Designing a minibinder for Swi5-dependent recombination DNA repair protein 1

Target sequence, from Amphibalanus amphitrite: MQVLALICFAGSLMLARAQHSLPELARLTGCWREAAQQALAELQQRLEARGQPTDMAQLLRHLGIDPHLVRYDTEEQEFLPPNGT

Starting binder: QEVAELAREMWRIIDLAARIWMEVADPEDEELFDAVVAAWERASQDVLDFLAAEIRARGGGGDDDEDLEELLEELEPRREAMLERFRERRRRR

Co-folded model of the target and the binder:
């Protein structure tokens, strides 16, 4: 439900500001990165609920996801702000 | 080059987000599914529109244009493939 609201919010901002600019595209990329971070956290939570505790770094490796793409800090074991702002 | 990198990064992120949410979403929550599809359809089109506008602004023939044109040609069929996946899942319920 929260991811739906975030994706809808990002879509509404694009509609209201339909301009092709580098800074705006970068900002929207950050919104979508945040949505990906929330989805990964939810997936990890579901695995733990099924008795399969998996740390996020292992989950990213299994999924073939570059931690840098989703801004996951493997040393601090936490997501960084989705970005640039 | 900065343009191509940003567009490819946004594409990777929106593609990843959709794939993960299709894994975690309740298949019977049609409202959530429809909202994710609509948002993805818009975001993917924005990437294509951004590339097309940048190619047009550069005059359609420079060296940088070839990199952007290759990326646009790569992403268009990938967008259509993902939209077809959404249609297939919607048909199954």
């Amino acid at each position: 439900m929260q991811v739906l609201a975030l994706i809808c919010f990002a879509g509404s901002l694009m509609l209201a500001r339909a301009q092709h600019s580098l800074p705006e595209l970068a900002r929207l990329t950050g919104c979508w990165r945040e949505a990906a971070q929330q989805a990964l956290a939810e997936l990890q939570q579901r695995l733990e609920a099924r008795g399969q505790p998996t740390d996020m770094a292992q989950l990213l490796r299994h999924l073939g996801i570059d931690p840098h793409l989703v801004r996951y800090d493997t040393e601090e074991q936490e997501f960084l702000p989705p970005n640039g702002t | 080059q900065e343009v191509a990198e940003l567009a490819r990064e946004m594409w990777r992120i929106i593609d990843l987000a959709a794939r993960i949410w299709m894994e975690v979403a309740d298949p019977e929550d049609e409202e959530l599914f429809d909202a994710v599809v609509a948002a993805w359809e818009r975001a993917s089109q924005d990437v294509l529109d951004f590339l097309a506008a940048e190619i047009r602004a550069r005059g359609g023939g420079g060296d940088d244009d070839e990199d952007l044109e290759e990326l646009l040609e790569e992403l268009e069929p990938r967008r259509e493939a993902m939209l077809e996946r959404f249609r297939e899942r919607r048909r199954r319920r």

All structures and binding outcomes here are computed, not measured.

Problem: Binder Ile14 rests on target Trp32, and binder Arg42 on target Leu15. Does mutating both to Ala disrupt the predicted association?

Solution: No, it is essentially unaffected, and the starting design remains the incumbent. Ala14 still reaches target Trp32, while Ala42 only grazes target Leu15. Neither long side chain seems essential.

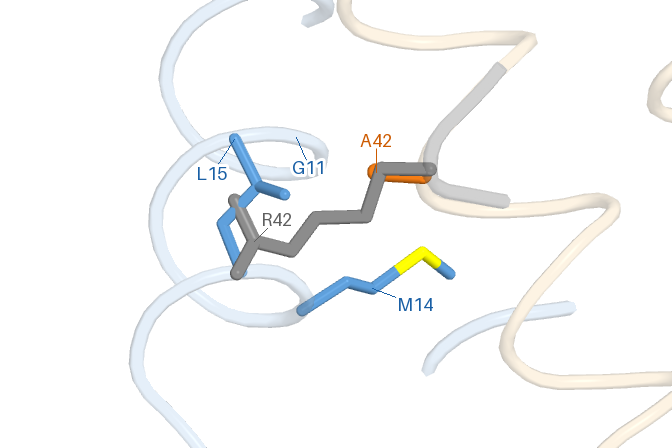
Arg42 to Ala near target Gly11, Met14 and Leu15, with the old side chain gray, the new one orange and target residues blue. In every panel, a dashed line is a polar contact in that particular model; only those that persist from model to model count as bonds in the text.

Problem: Asp46, in the binder's second helix, lies against target Met14. Is predicted binding preserved with Asp46 to Gly?

Solution: Yes, essentially preserved, and the incumbent stays. Gly46 merely brushes target Leu15, so the lost contact probably contributes little.

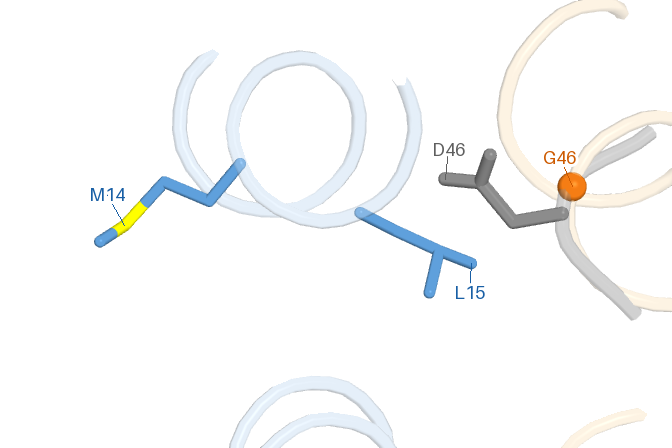
Asp46 to Gly near target Met14 and Leu15.

Problem: Binder Ala39 touches target Trp32, and binder Phe50 covers target His20, Ser21, Leu22 and Leu25. Could you tell me whether Ala39 to Ile with Phe50 to Leu improves predicted affinity?

Solution: No, it drops sharply, and both are discarded. Ile39 adds contacts with target Cys8, Phe9 and Ser12, but Leu50 loses target Ser21 and Leu22. Crowding at 39 or losing the broad aromatic ring could be responsible.

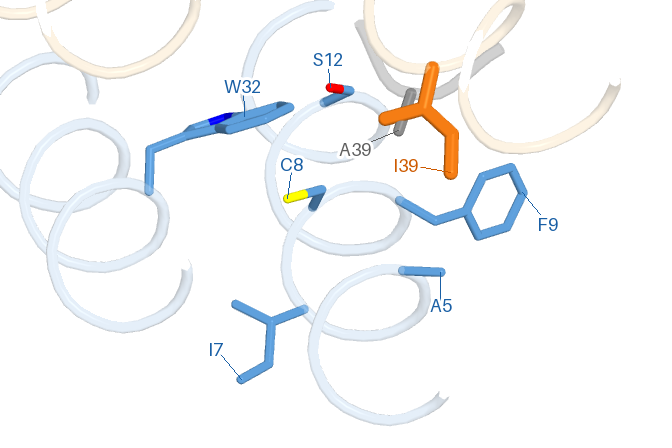
Ala39 to Ile near target Cys8, Phe9, Ser12 and Trp32.

Problem: Binder Val3 meets target Leu22, binder Trp21 meets target Val3 and Ala39, and binder Asp46 meets target Met14. Before I order it, is a variant with Val3 to Ile, Trp21 to Gln and Asp46 to Asn predicted to bind better or worse?

Solution: Worse, so the incumbent stays. Ile3 and Asn46 keep their partners, but Gln21 loses target Ala39. Removing the large ring is a plausible cause, though this trial cannot isolate it.

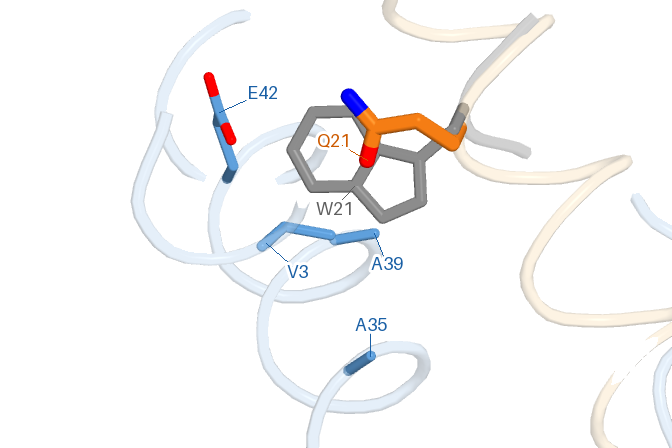
Trp21 to Gln near target Val3, Ala35, Ala39 and Glu42.

Problem: Binder Glu23 has no stable partner, and binder Ala35 grazes target Leu4, Ile7 and Cys8. Predicted gain, loss or no change from Glu23 to Lys with Ala35 to Arg?

Solution: Gain, and both carry forward. Arg35 lies against target Cys8, while Lys23 skims target Leu43, Arg46 and Leu63. These modest contacts do not clearly explain the improvement.

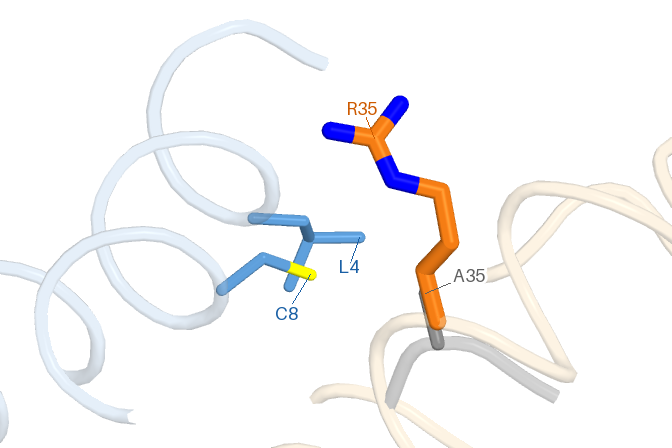
Ala35 to Arg near target Leu4 and Cys8.

Problem: Ala43, in the binder's second helix, sits against target Trp32. Does Ala43 to Asp weaken predicted binding?

Solution: No, it strengthens it, and Asp43 joins the incumbent. It keeps the packing and hydrogen-bonds to target Ser12 and Trp32, while binder Arg42 bonds to the backbone of target Cys8. The carboxylate probably helps by accepting a hydrogen bond from the tryptophan's ring NH.

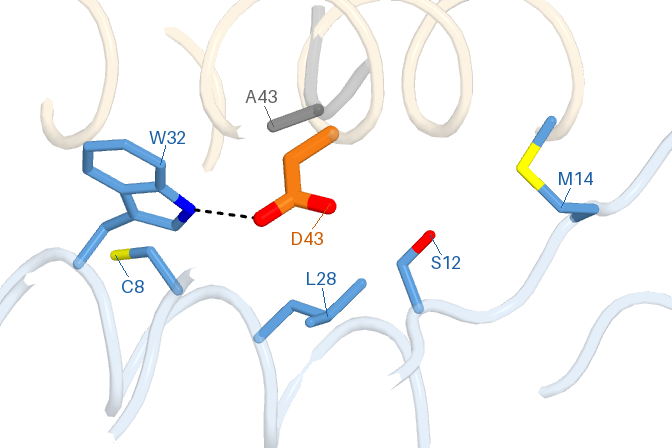
Ala43 to Asp near target Cys8, Ser12 and Trp32.

Problem: Binder Ile20 contacts target Ala39 and Leu40, and binder Val36 contacts target Leu4. Does Ile20 to Leu with Val36 to Leu disrupt the modelled association?

Solution: No, it is promoted, and both are kept. Leu20 adds target Ala36, Leu36 shifts to target Trp32, and binder Trp21 gains packing on target Ala35 and Gln38, plus a hydrogen bond to that alanine's backbone. Together, the leucines may fit the target's nonpolar helix face more closely.

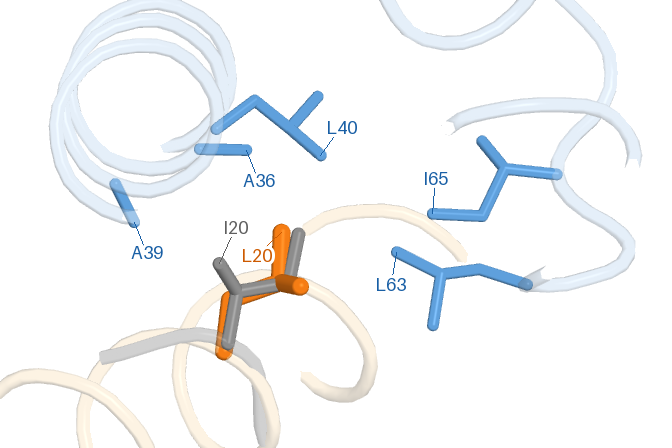
Ile20 to Leu near target Ala36, Ala39 and Leu40.

Problem: Ala17, in the binder's first helix, faces target Trp32 and Ala36. Is predicted binding preserved with Ala17 to Leu?

Solution: No, it is greatly reduced, and Ala17 stays. Leu17 also reaches target Ile7 and Ala35, but binder Trp21 loses its hydrogen bond and its packing on target Ala35 and Gln38. The extra bulk likely wedges closely fitting helices apart.

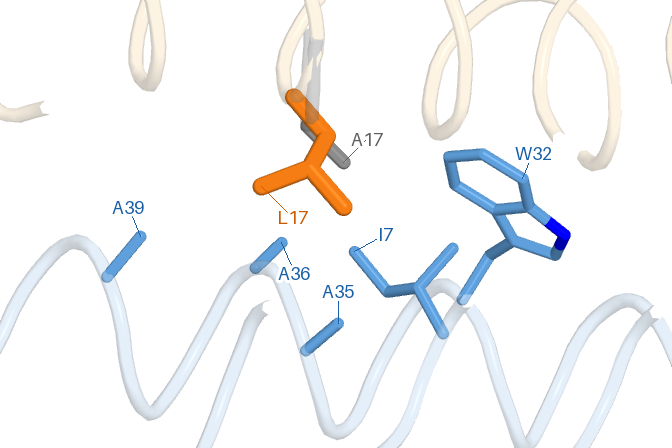
Ala17 to Leu near target Ile7, Trp32, Ala35 and Ala36.

Problem: Binder Val37 makes no lasting target contact. I'd be obliged to know whether Val37 to Ile improves predicted affinity.

Solution: No, it holds steady, and Val37 remains. Ile37 finds no partner either, which probably explains the indifference.

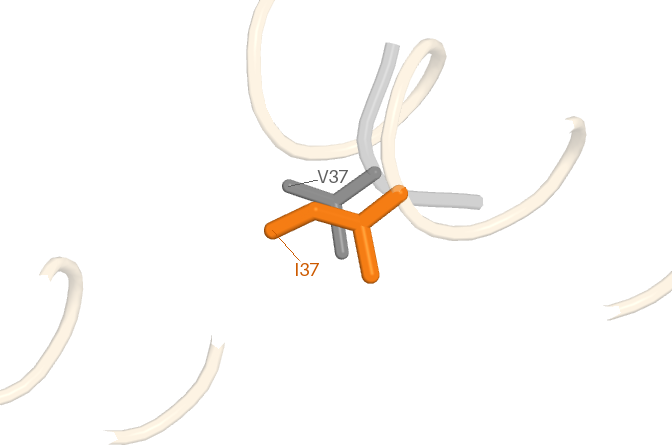
Val37 to Ile, with no target residue close enough to draw.

Problem: Binder Met10 lies on target Leu25, Leu28 and Thr29, while binder Ile14 and Ala39 touch target Trp32. Would a variant with Met10 to Ala, Ile14 to Ala and Ala39 to Ser be predicted to bind better or worse than the incumbent?

Solution: Better, and all three carry forward. Ala10 retains only target Leu25, Ala14 and Ser39 still meet target Trp32, and binder Ala17 gains target Ala35. Less bulk may let the first helix settle closer, but no single mutation can be credited.

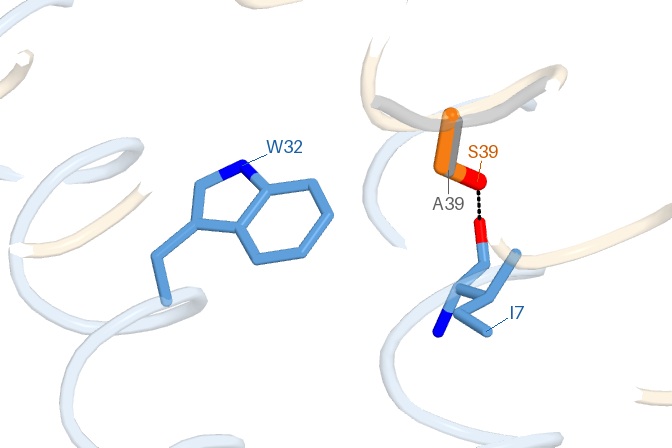
Ala39 to Ser near target Ile7 and Trp32.

Problem: Binder Glu9 touches target Thr29 and forms a salt bridge with target Arg33. Predicted gain, loss or no change from Glu9 to Asp?

Solution: No real change, so Glu9 stays. The shorter Asp loses both contacts, suggesting that the salt bridge adds little.

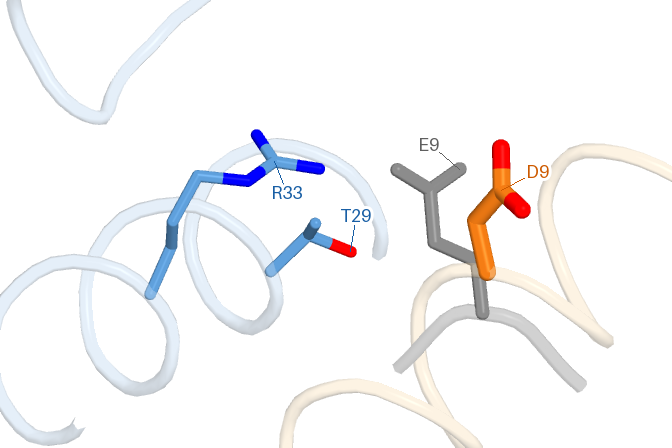
Glu9 to Asp near target Thr29 and Arg33.

Problem: Binder Ala7 grazes target Leu25, and binder Arg35 now lacks a consistent partner. Does Ala7 to Arg with Arg35 to Ile weaken predicted binding?

Solution: Yes, severely, and neither is kept. The binder cannot be placed reliably on the target, so contacts offer no explanation. A long, charged residue may not fit at 7, but either mutation could be responsible.

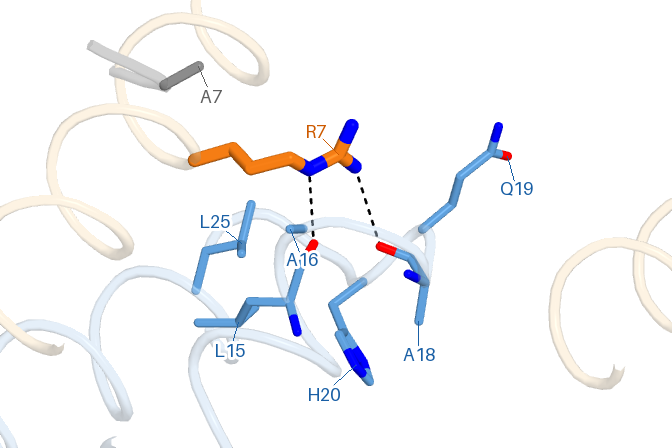
Ala7 to Arg near target Leu15, His20 and Leu25.

Problem: Binder Ala10 rests on target Leu25. Does Ala10 to Asp disrupt the predicted association?

Solution: Yes, it is disrupted, and Ala10 remains. Asp10 hydrogen-bonds to target Thr29, but binder Ala17 loses target Ala35. Burying a charge beside leucine, where nonpolar Met and Ala both fit, probably costs more than the bonds repay.

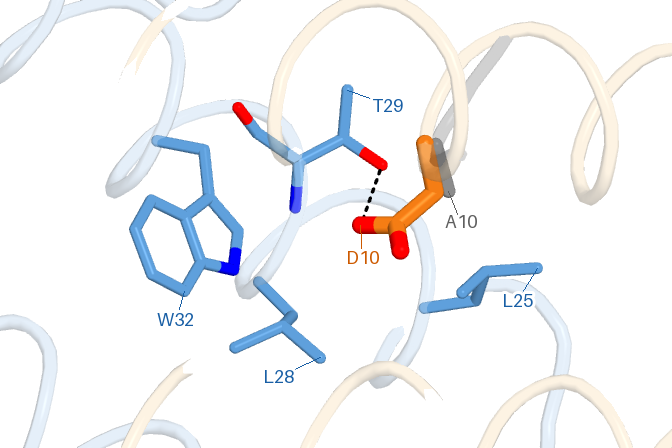
Ala10 to Asp near target Leu25, Leu28 and Thr29.

Problem: Binder Leu6 brushes target Leu22 and Leu25, and binder Leu16 lies on target Ile65. Is predicted binding preserved with Leu6 to Asp and Leu16 to Glu?

Solution: No, it falls steeply, and both leucines stay. Asp6 brushes the same residues, Glu16 only skims target Ile65 and Leu69, and binder Ala17 loses target Ala35 and Ala36. Charges likely suit these greasy patches poorly, though the two effects cannot be separated.

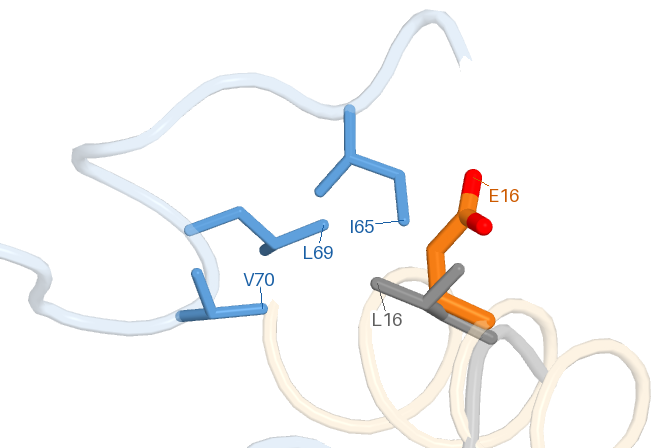
Leu16 to Glu near target Ile65, Leu69 and Val70.

Problem: Binder Ala14 touches target Trp32. Could you say whether Ala14 to Thr improves predicted affinity?

Solution: No, it is about level, and Ala14 stays. Thr14 meets the same ring, as Ile and Ala do, so this position appears tolerant.

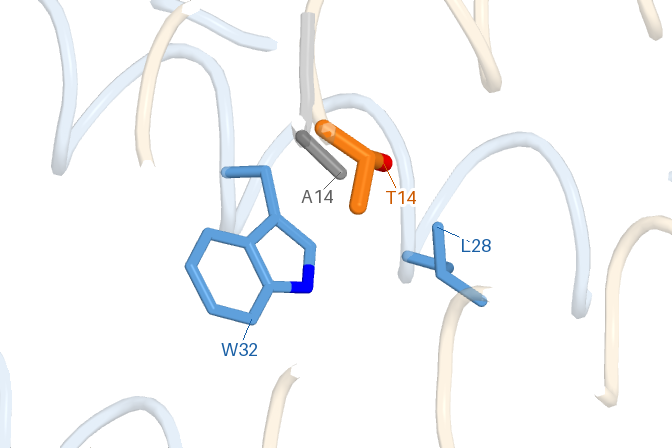
Ala14 to Thr near target Leu28 and Trp32.

Problem: Binder Ser39 contacts target Trp32, and binder Arg42 grazes target Gly11. If I order Ser39 to Ala with Arg42 to Ala, should I expect better or worse binding?

Solution: Neither; the prediction is about the same, and the incumbent stands. Ala39 touches target Phe9 and Trp32, while Ala42 has no steady partner. Neither the hydroxyl nor the arginine seems necessary.

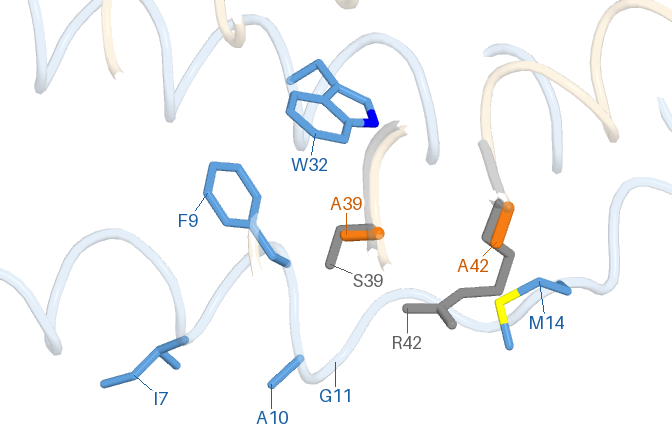
Ser39 to Ala and Arg42 to Ala near target Phe9, Gly11 and Trp32.

The best design comes from the tenth trial and is predicted to bind far better than the start, with a confidently modelled interface. It carries Ala10, Ala14, Leu20, Lys23, Arg35, Leu36, Ser39 and Asp43.

Final binder: QEVAELAREAWRIADLAARLWMKVADPEDEELFDRLVASWERDSQDVLDFLAAEIRARGGGGDDDEDLEELLEELEPRREAMLERFRERRRRR

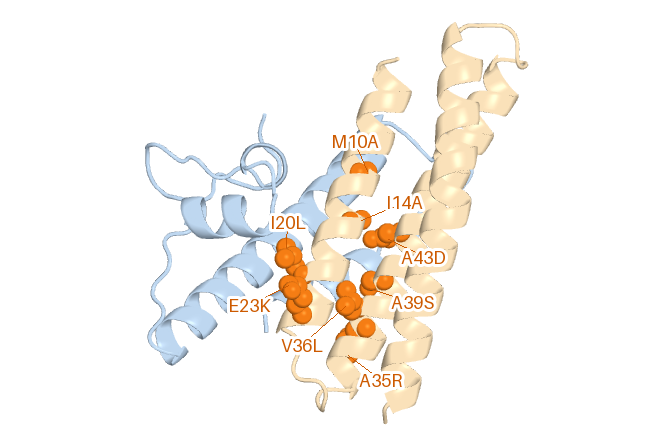
The final complex, with the target pale blue, the binder pale orange and side chains that differ from the start as orange spheres.

The predictions favor enclosing target Trp32 between two binder helices, using nonpolar Ile13, Leu36 and Trp40, a small Ala17, and Asp43 as a hydrogen-bond acceptor. Alanine suffices at binder positions 10 and 14, and Ala or Ser at 39. Around this core, the favored designs keep large hydrophobic side chains: binder Leu20 and Trp21 along the target helix from Ala35 to Leu40, binder Leu16 on target Ile65, and binder Phe50 near target Leu22 and Leu25. The evidence for these comes from combined mutations.

The predictions disfavor bulk at binder position 17 and an acidic residue at 10. Less certainly, they disfavor acids at 6 and 16, Arg at 7 and Ile at 39. Binder positions 9, 37, 42 and 46 tolerate the substitutions tried. Overall, close nonpolar fit appears to matter more than simply adding contacts.